# Side-chain recognition between a nanobody and an Rpb5 domain protein

The target is an RNA polymerase subunit H/Rpb5 C-terminal domain-containing protein from a viral metagenome.

Target sequence: MDSNNSYIKQLYTARNNIISYLKNNGYDCEEFDHFCIEEINIMKNTDELSFMVSNTLGEKCYIKYVIDESYKHNVLKKTNFPGIIYDIFVDPDKKVLGKKDTLLIITTNYSEDSMHQIIKSAWEIDNHFIVLFTLAHLQINILNHSYVPKHIKLTDDEKMEFLKTYNVNETQIPEISRFDPVARAICLKPNDVCKIIRYDKISFNNDYYRICVS

Starting nanobody: QVQLVESGGGLVQAGDSLRVSCAGSGFTDNLIYMGWFRQAPGKEREFVASIFGTGVTLYADSVRGRFTISRDNAESMMYLQMNSLKPEDTAVYYCAAEELIVTPGFSVRFVLYWGQGTQVTVSS

In silico complex, binder last:
């Protein structure tokens, strides 16, 4: 089997799964959905895979592919990642995202330790929100996985109602890492709260809540 | 807990073939891929080959056409057949596997496991 053909199949699968996440998160993906494998291959070869979507509040999500024309590891590096962030969020000539927006990066890098530190710093210092996936991570649909319960991100108003109703403060809520694959798929920011829903109708009173941490 | 144990390394001459194996245990149903990486002295660990749950394989350009990755799910074994070996293939070869893990508390993680490595040395 040609390794380039296998790479294109992985890109196709990852695209379908990321579109699924974006739709779940309320983004309008119609313009960028429904491409076949042959179209994905052309877009890869012409550097046209990256795309931007918006929700009804005008908040943007930029899906940026950081990949090569053939499959290579470590395309996203400690040395180039900060420049990418600067270009997208800061540079007056190139910036396309603001503080309410999301940068979602798809790459081939399998080691995430140094990338997670950069992602943490971008949020803590500048409030730039970044989510990172590898192609391998996107070969499965995390949100539709049979072992993964539904996670619903609460709005700010819903979070305040939850805190009041249960008479709790944020430090009393069990934590979920922002790097949890589900937290990434639903774009939880630090201090967002999500509700975890079981499908067991008989014990529905045991809804679970988690607060996102860095 | 996933455990990966490599075997089959050794000393061979340039042009020879060698087959390395990885015995795996403790996998869940949520395996994303298995693969091989290698590390030569003084160099960073580099990708060699991977095989995904779908059967899709990927190879580094430096080994394409010479190495073949395969998997026997019934025996929980992965193999790397290395043909036409060159001195620059000398390295410690590591088996790797990545899974999606869901805990009873609904924490979800990508977990990457590594074996201890097996030495492959190719002399001229």

Every structure and binding outcome described here is a computed prediction, and none has been measured.

## CDR3 and the target surface from P149 to P181

The first candidate carries R109Q in the binder's CDR3 loop, where the arginine only grazes target P181. The modelled interface deteriorates sharply, and no reliable binding pose emerges. So slight a contact does not explain the loss, although the arginine's charge or length may help to organize the loop.

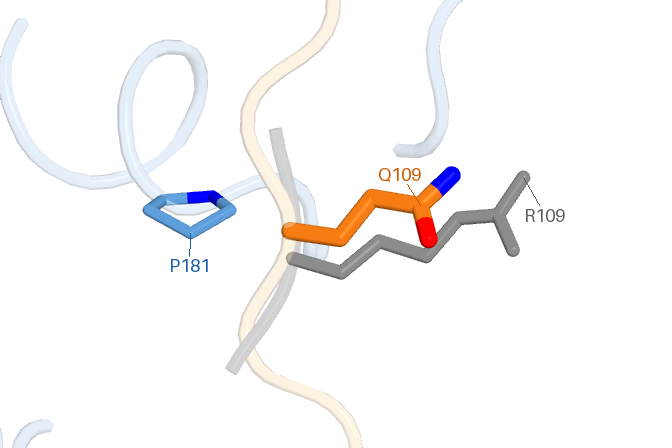
R109Q is shown beside target P181, with the old side chain in gray, the new one in orange and the target in blue. These views use one predicted model apiece and draw its polar contacts as dashes; the text counts only contacts that most of the models share.

F106M replaces a CDR3 ring that rests against target P149, I196 and Y208. This candidate underperforms in silico. Methionine finds no lasting partner and, despite some new packing elsewhere, the backbone hydrogen bonds from binder T57 to target S6 and from binder V108 to target D180 disappear. A flat, rigid ring probably seats the loop better than a flexible chain.

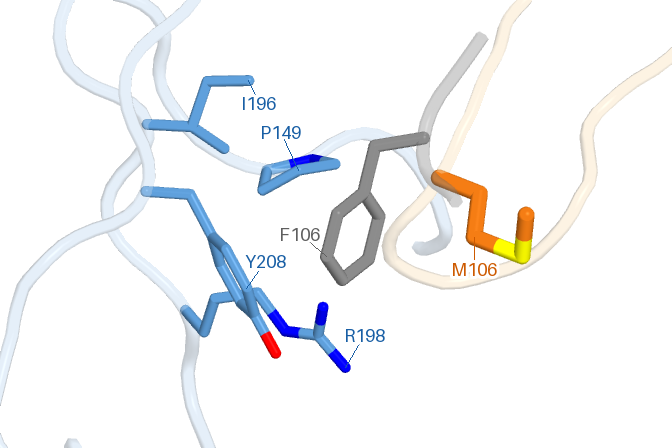
F106M is shown with target P149, I196, R198 and Y208.

The next candidate combines R109Y with F110E. Whereas binder R109 skims target P181, binder F110 nestles among target F133, H137, I142, P181 and R184. The pair is predicted to be severely damaging, and the nanobody cannot be placed with confidence. Burying a carboxylate among largely nonpolar groups is a plausible cost, but the effects of the substitutions cannot be separated.

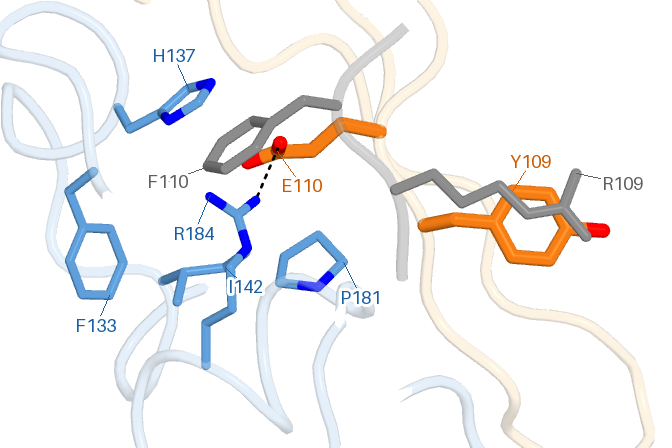
R109Y and F110E appear with target F133, H137, I142, P181 and R184.

R109N puts a short amide in place of the arginine at the edge of target P181. The substitution is predicted to destabilize the complex greatly, leaving no dependable pose. Asparagine and glutamine thus fare alike, which suggests that polarity alone cannot replace whatever arginine supplies.

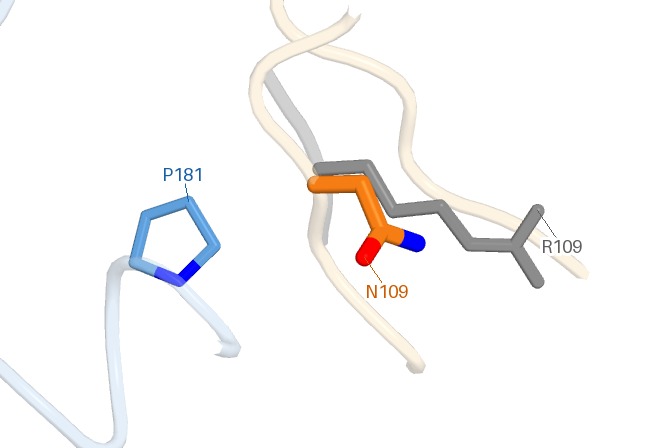
R109N is drawn next to target P181.

## CDR1 and CDR2

In CDR1, D29G removes a side chain that makes only glancing contact with target Y147. The modelled interface deteriorates. The nanobody shifts, picking up packing against target Q10, N109 and L135, but it loses the hydrogen bonds from binder N30 to target H145 and from binder T57 to target S6, along with the contact between binder F47 and target Y71. Glycine's backbone freedom may loosen the loop that presents N30.

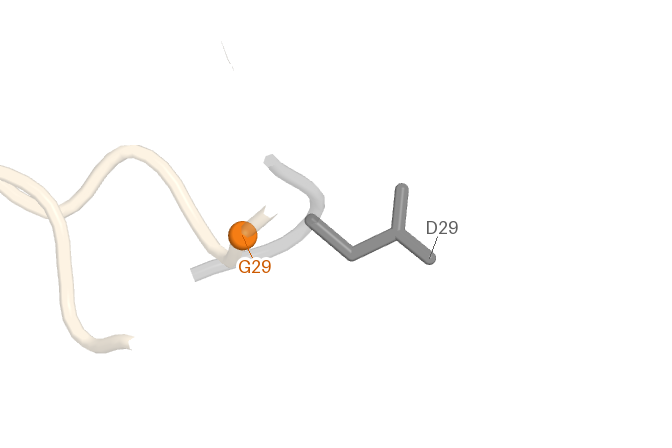
D29G is shown with the old binder laid onto the new pose and no target residue near enough to draw.

L58Y enlarges a CDR2 side chain that lies against target S6 and Y71. It underperforms by a wide margin in silico, with no convincing bound arrangement. The space that accommodates leucine may be poorly shaped for a long, rigid phenol. The starting nanobody remains the parent sequence, the design on which each new candidate is built.

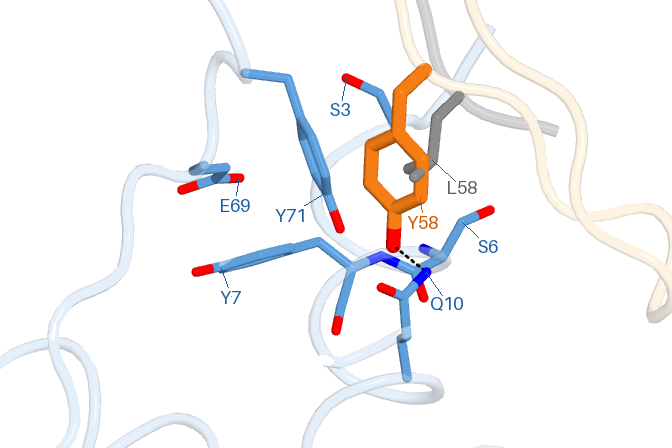
L58Y appears among target S3, S6, Y7, Q10, E69 and Y71.

## The target's D180 region and N-terminal helix

S107Y exchanges a small CDR3 residue that only just reaches target D180 for an aromatic one. The substitution is predicted to be advantageous and enters the parent sequence. The tyrosine hydrogen-bonds to the backbone of target E175 and to target R210, and also lies against that arginine. Elsewhere, binder L58 gains contact with target Q10. The ring probably spans a gap that serine cannot, delivering its hydroxyl to polar partners on the far side.

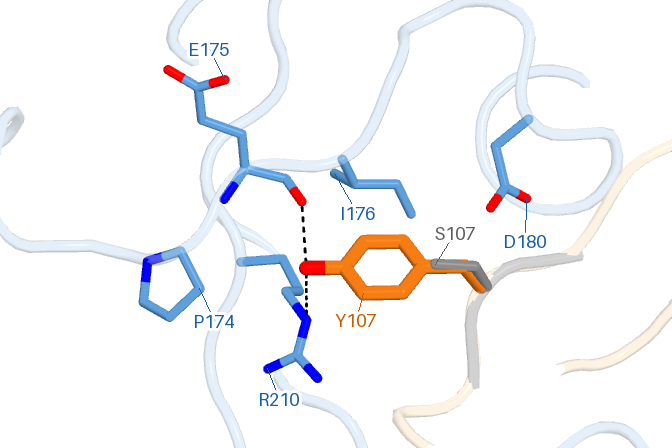
S107Y is shown with target P174, E175, I176, D180 and R210.

L58F alters the CDR2 leucine, which now touches target S6, Y7 and Q10 in the N-terminal helix as well as target Y71. The modelled interface deteriorates markedly. Phenylalanine keeps the same neighbours, yet binder T57 and V108 lose their backbone hydrogen bonds to the target, binder F52 leaves target Q139, and binder E98 comes close to the like charge of target E112. Taken with L58Y, this suggests that an aromatic ring here pushes the rest of the interface out of register.

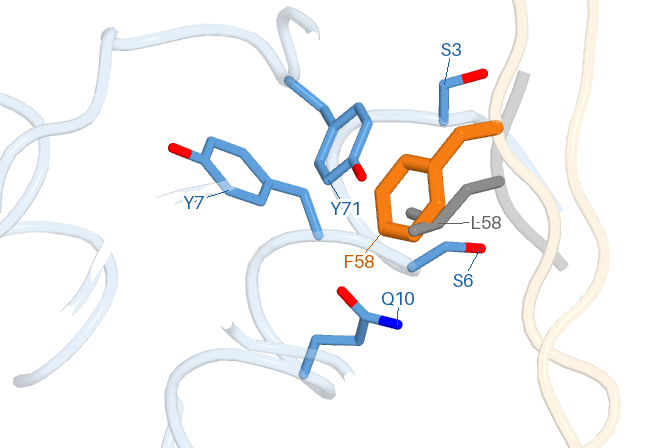
L58F is drawn with target S3, S6, Y7, Q10 and Y71.

V108S changes a CDR3 valine that contacts target P181 and V182 while its backbone hydrogen-bonds to target D180. This substitution is predicted to stabilize the complex substantially, and it joins S107Y in the parent sequence. Serine gives up V182, keeps the backbone bond and the P181 contact, and adds a side-chain hydrogen bond to D180. Pairing a hydroxyl with that carboxylate appears to be worth more than the nonpolar contact it replaces.

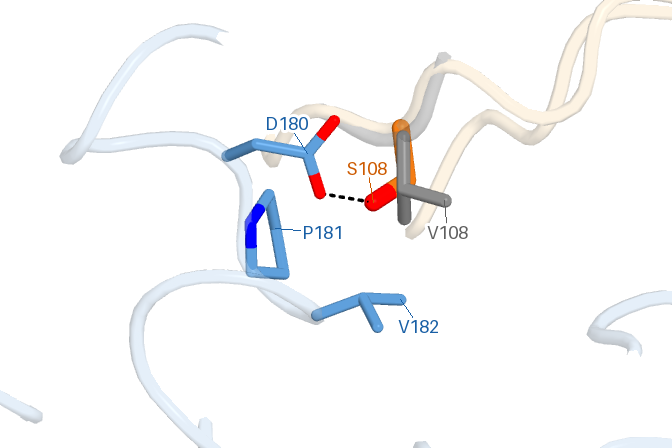
V108S appears beside target D180, P181 and V182.

## The nonpolar patch around target I140 and I142

F110H places an imidazole where the binder's phenyl ring meets target F133, H137, I142, P181 and R184. The change is predicted to be highly damaging, and no well-defined complex results. Histidine is aromatic but smaller and more polar, so the site probably needs hydrophobic surface as well as flatness.

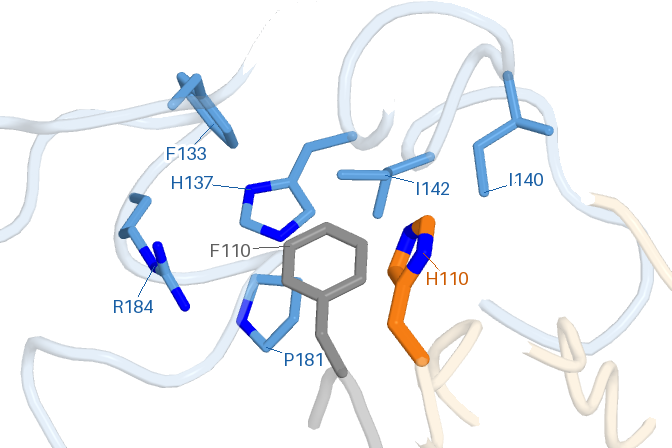
F110H, laid onto the parent's pose, is shown with target F133, H137, I140, I142, P181 and R184.

F110M swaps the same ring, in the same cluster of target residues, for a flexible thioether. This candidate underperforms heavily in silico and likewise lacks a trustworthy pose. Hydrophobicity alone seems insufficient too, implying that phenylalanine suits the site through its combination of size, rigidity and nonpolar character.

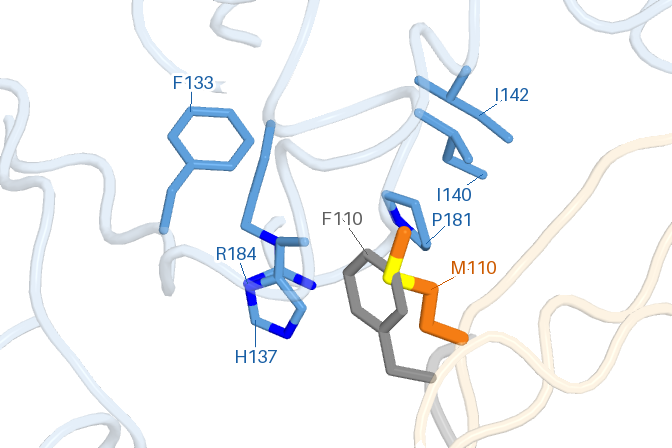
F110M is drawn among target F133, H137, I140, I142, P181 and R184.

I32D and S108N come together in the next candidate. Binder I32, in CDR1, leans on target A136 and I140, while binder S108 hydrogen-bonds to target D180 and touches target P181. The modelled interface deteriorates severely, to the point that the nanobody's placement is uncertain. A charge against nonpolar residues could be responsible, as could an amide too bulky for the serine's position, or both.

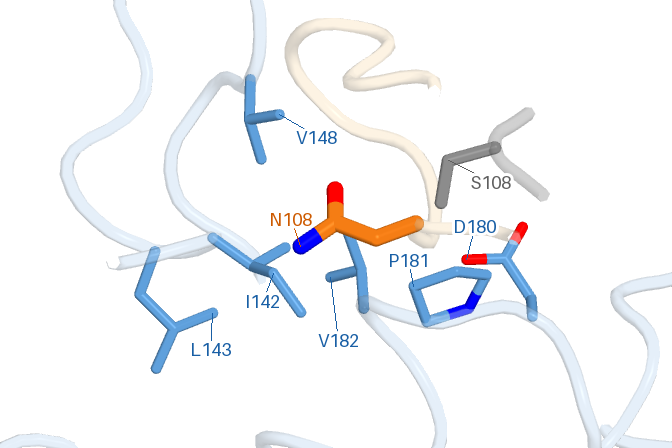
S108N, laid onto the parent's pose, appears with target I142, L143, V148, D180, P181 and V182.

L100I moves the branch point of a CDR3 side chain that contacts target I140, I142, H145 and P181. It is predicted to destabilize the complex strongly. Isoleucine retains the other partners but no longer reaches target H145, and binder F110 loses its contact with target I142. Branching next to the backbone probably disturbs the way these binder residues share the patch, even though side-chain volume is unchanged.

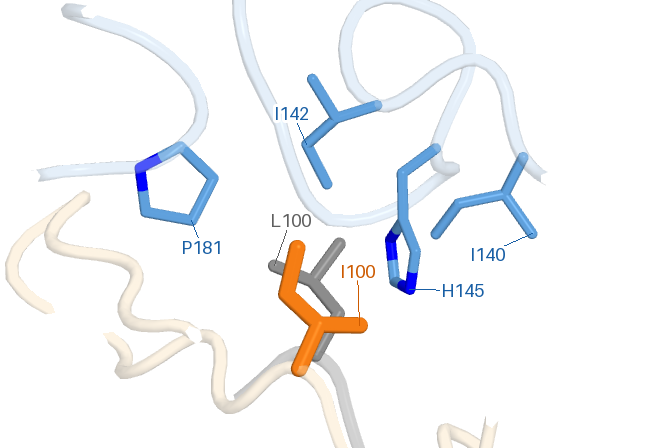
L100I is shown with target I140, I142, H145 and P181.

## Contacts around target S6 and R210

The next candidate pairs T57I in CDR2 with G105D in CDR3. Both original residues hydrogen-bond through their backbones, T57 to target S6 and G105 to target R210. The modelled interface improves, and both substitutions pass into the parent sequence. The same backbone bonds persist and no new contact appears, so the contacts leave the gain unexplained. Aspartate may complement the nearby arginine's charge, or either substitution may steady its loop, but neither can be credited alone.

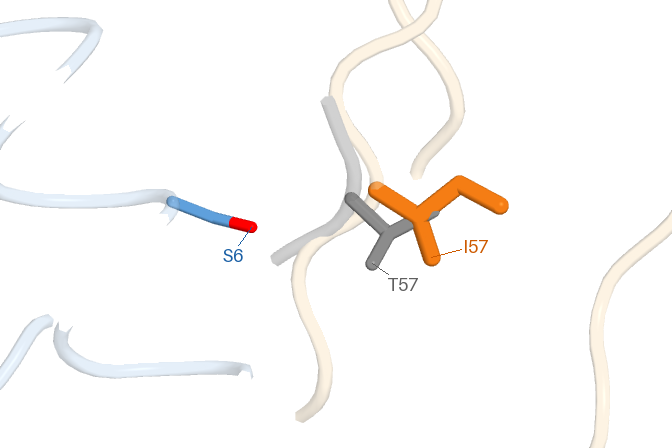
T57I is drawn beside target S6.

Y107W and F110R alter CDR3 together. Binder Y107 hydrogen-bonds to target R210 and the target E175 backbone while resting against target I176 and R210, and binder F110 occupies the site lined by target F133, H137, I142, P181 and R184. The combination is predicted to be very damaging and yields no credible pose, so the parent sequence stands. Tryptophan lacks tyrosine's hydroxyl, and arginine would bring positive charge into a largely nonpolar site near target R184; either could account for the loss.

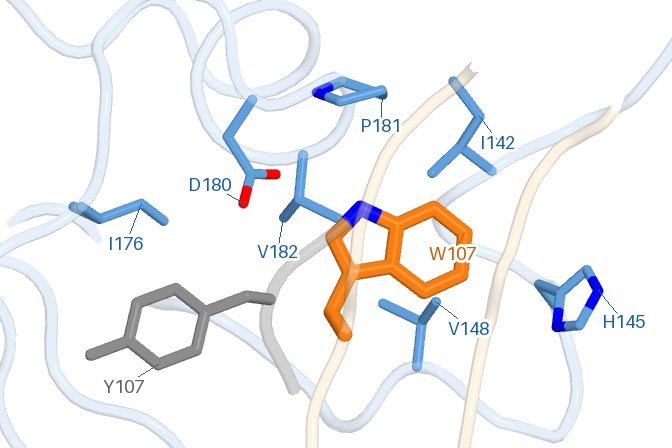
Y107W, laid onto the parent's pose, is shown with target I142, H145, V148, I176, D180, P181 and V182.

## The interface as a whole

The best design carries T57I, G105D, S107Y and V108S. It far outperforms the starting nanobody in silico, and its interface is predicted with confidence.

Final sequence: QVQLVESGGGLVQAGDSLRVSCAGSGFTDNLIYMGWFRQAPGKEREFVASIFGTGVILYADSVRGRFTISRDNAESMMYLQMNSLKPEDTAVYYCAAEELIVTPDFYSRFVLYWGQGTQVTVSS

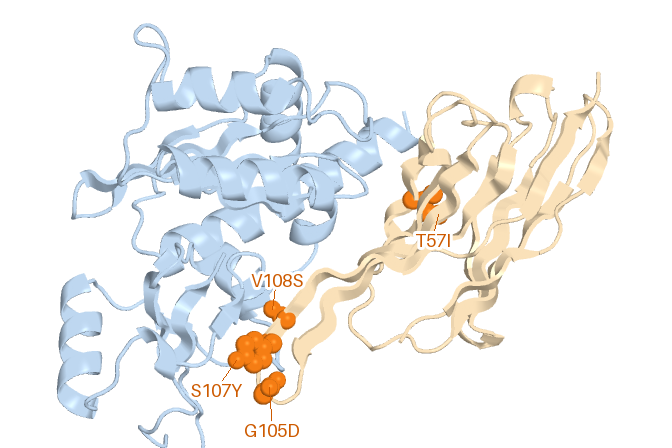
The whole complex is shown with the target in pale blue, the binder in pale orange and the side chains that differ from the start as orange spheres.

The predictions favor a binder whose CDR3 fits the target's nonpolar patch around I142 and P181 closely, with phenylalanine at binder position 110 and leucine at 100. Beside that patch they favor hydroxyl groups of suitable reach: serine at binder position 108 for target D180, and tyrosine at 107 for target R210 and the target E175 backbone. Binder F106 is preferred to methionine against target P149, and binder L58 to an aromatic ring against the target's N-terminal helix. Binder I57 and D105, which engage the target through their backbones, are supported only as a pair.

The same predictions argue against polar or flexible replacements for binder F110, isoleucine at binder position 100 and glycine at 29. They also favor keeping binder R109, slight as its contact is. Charged residues at binder positions 32 and 110 look unpromising, although they appear only alongside other substitutions.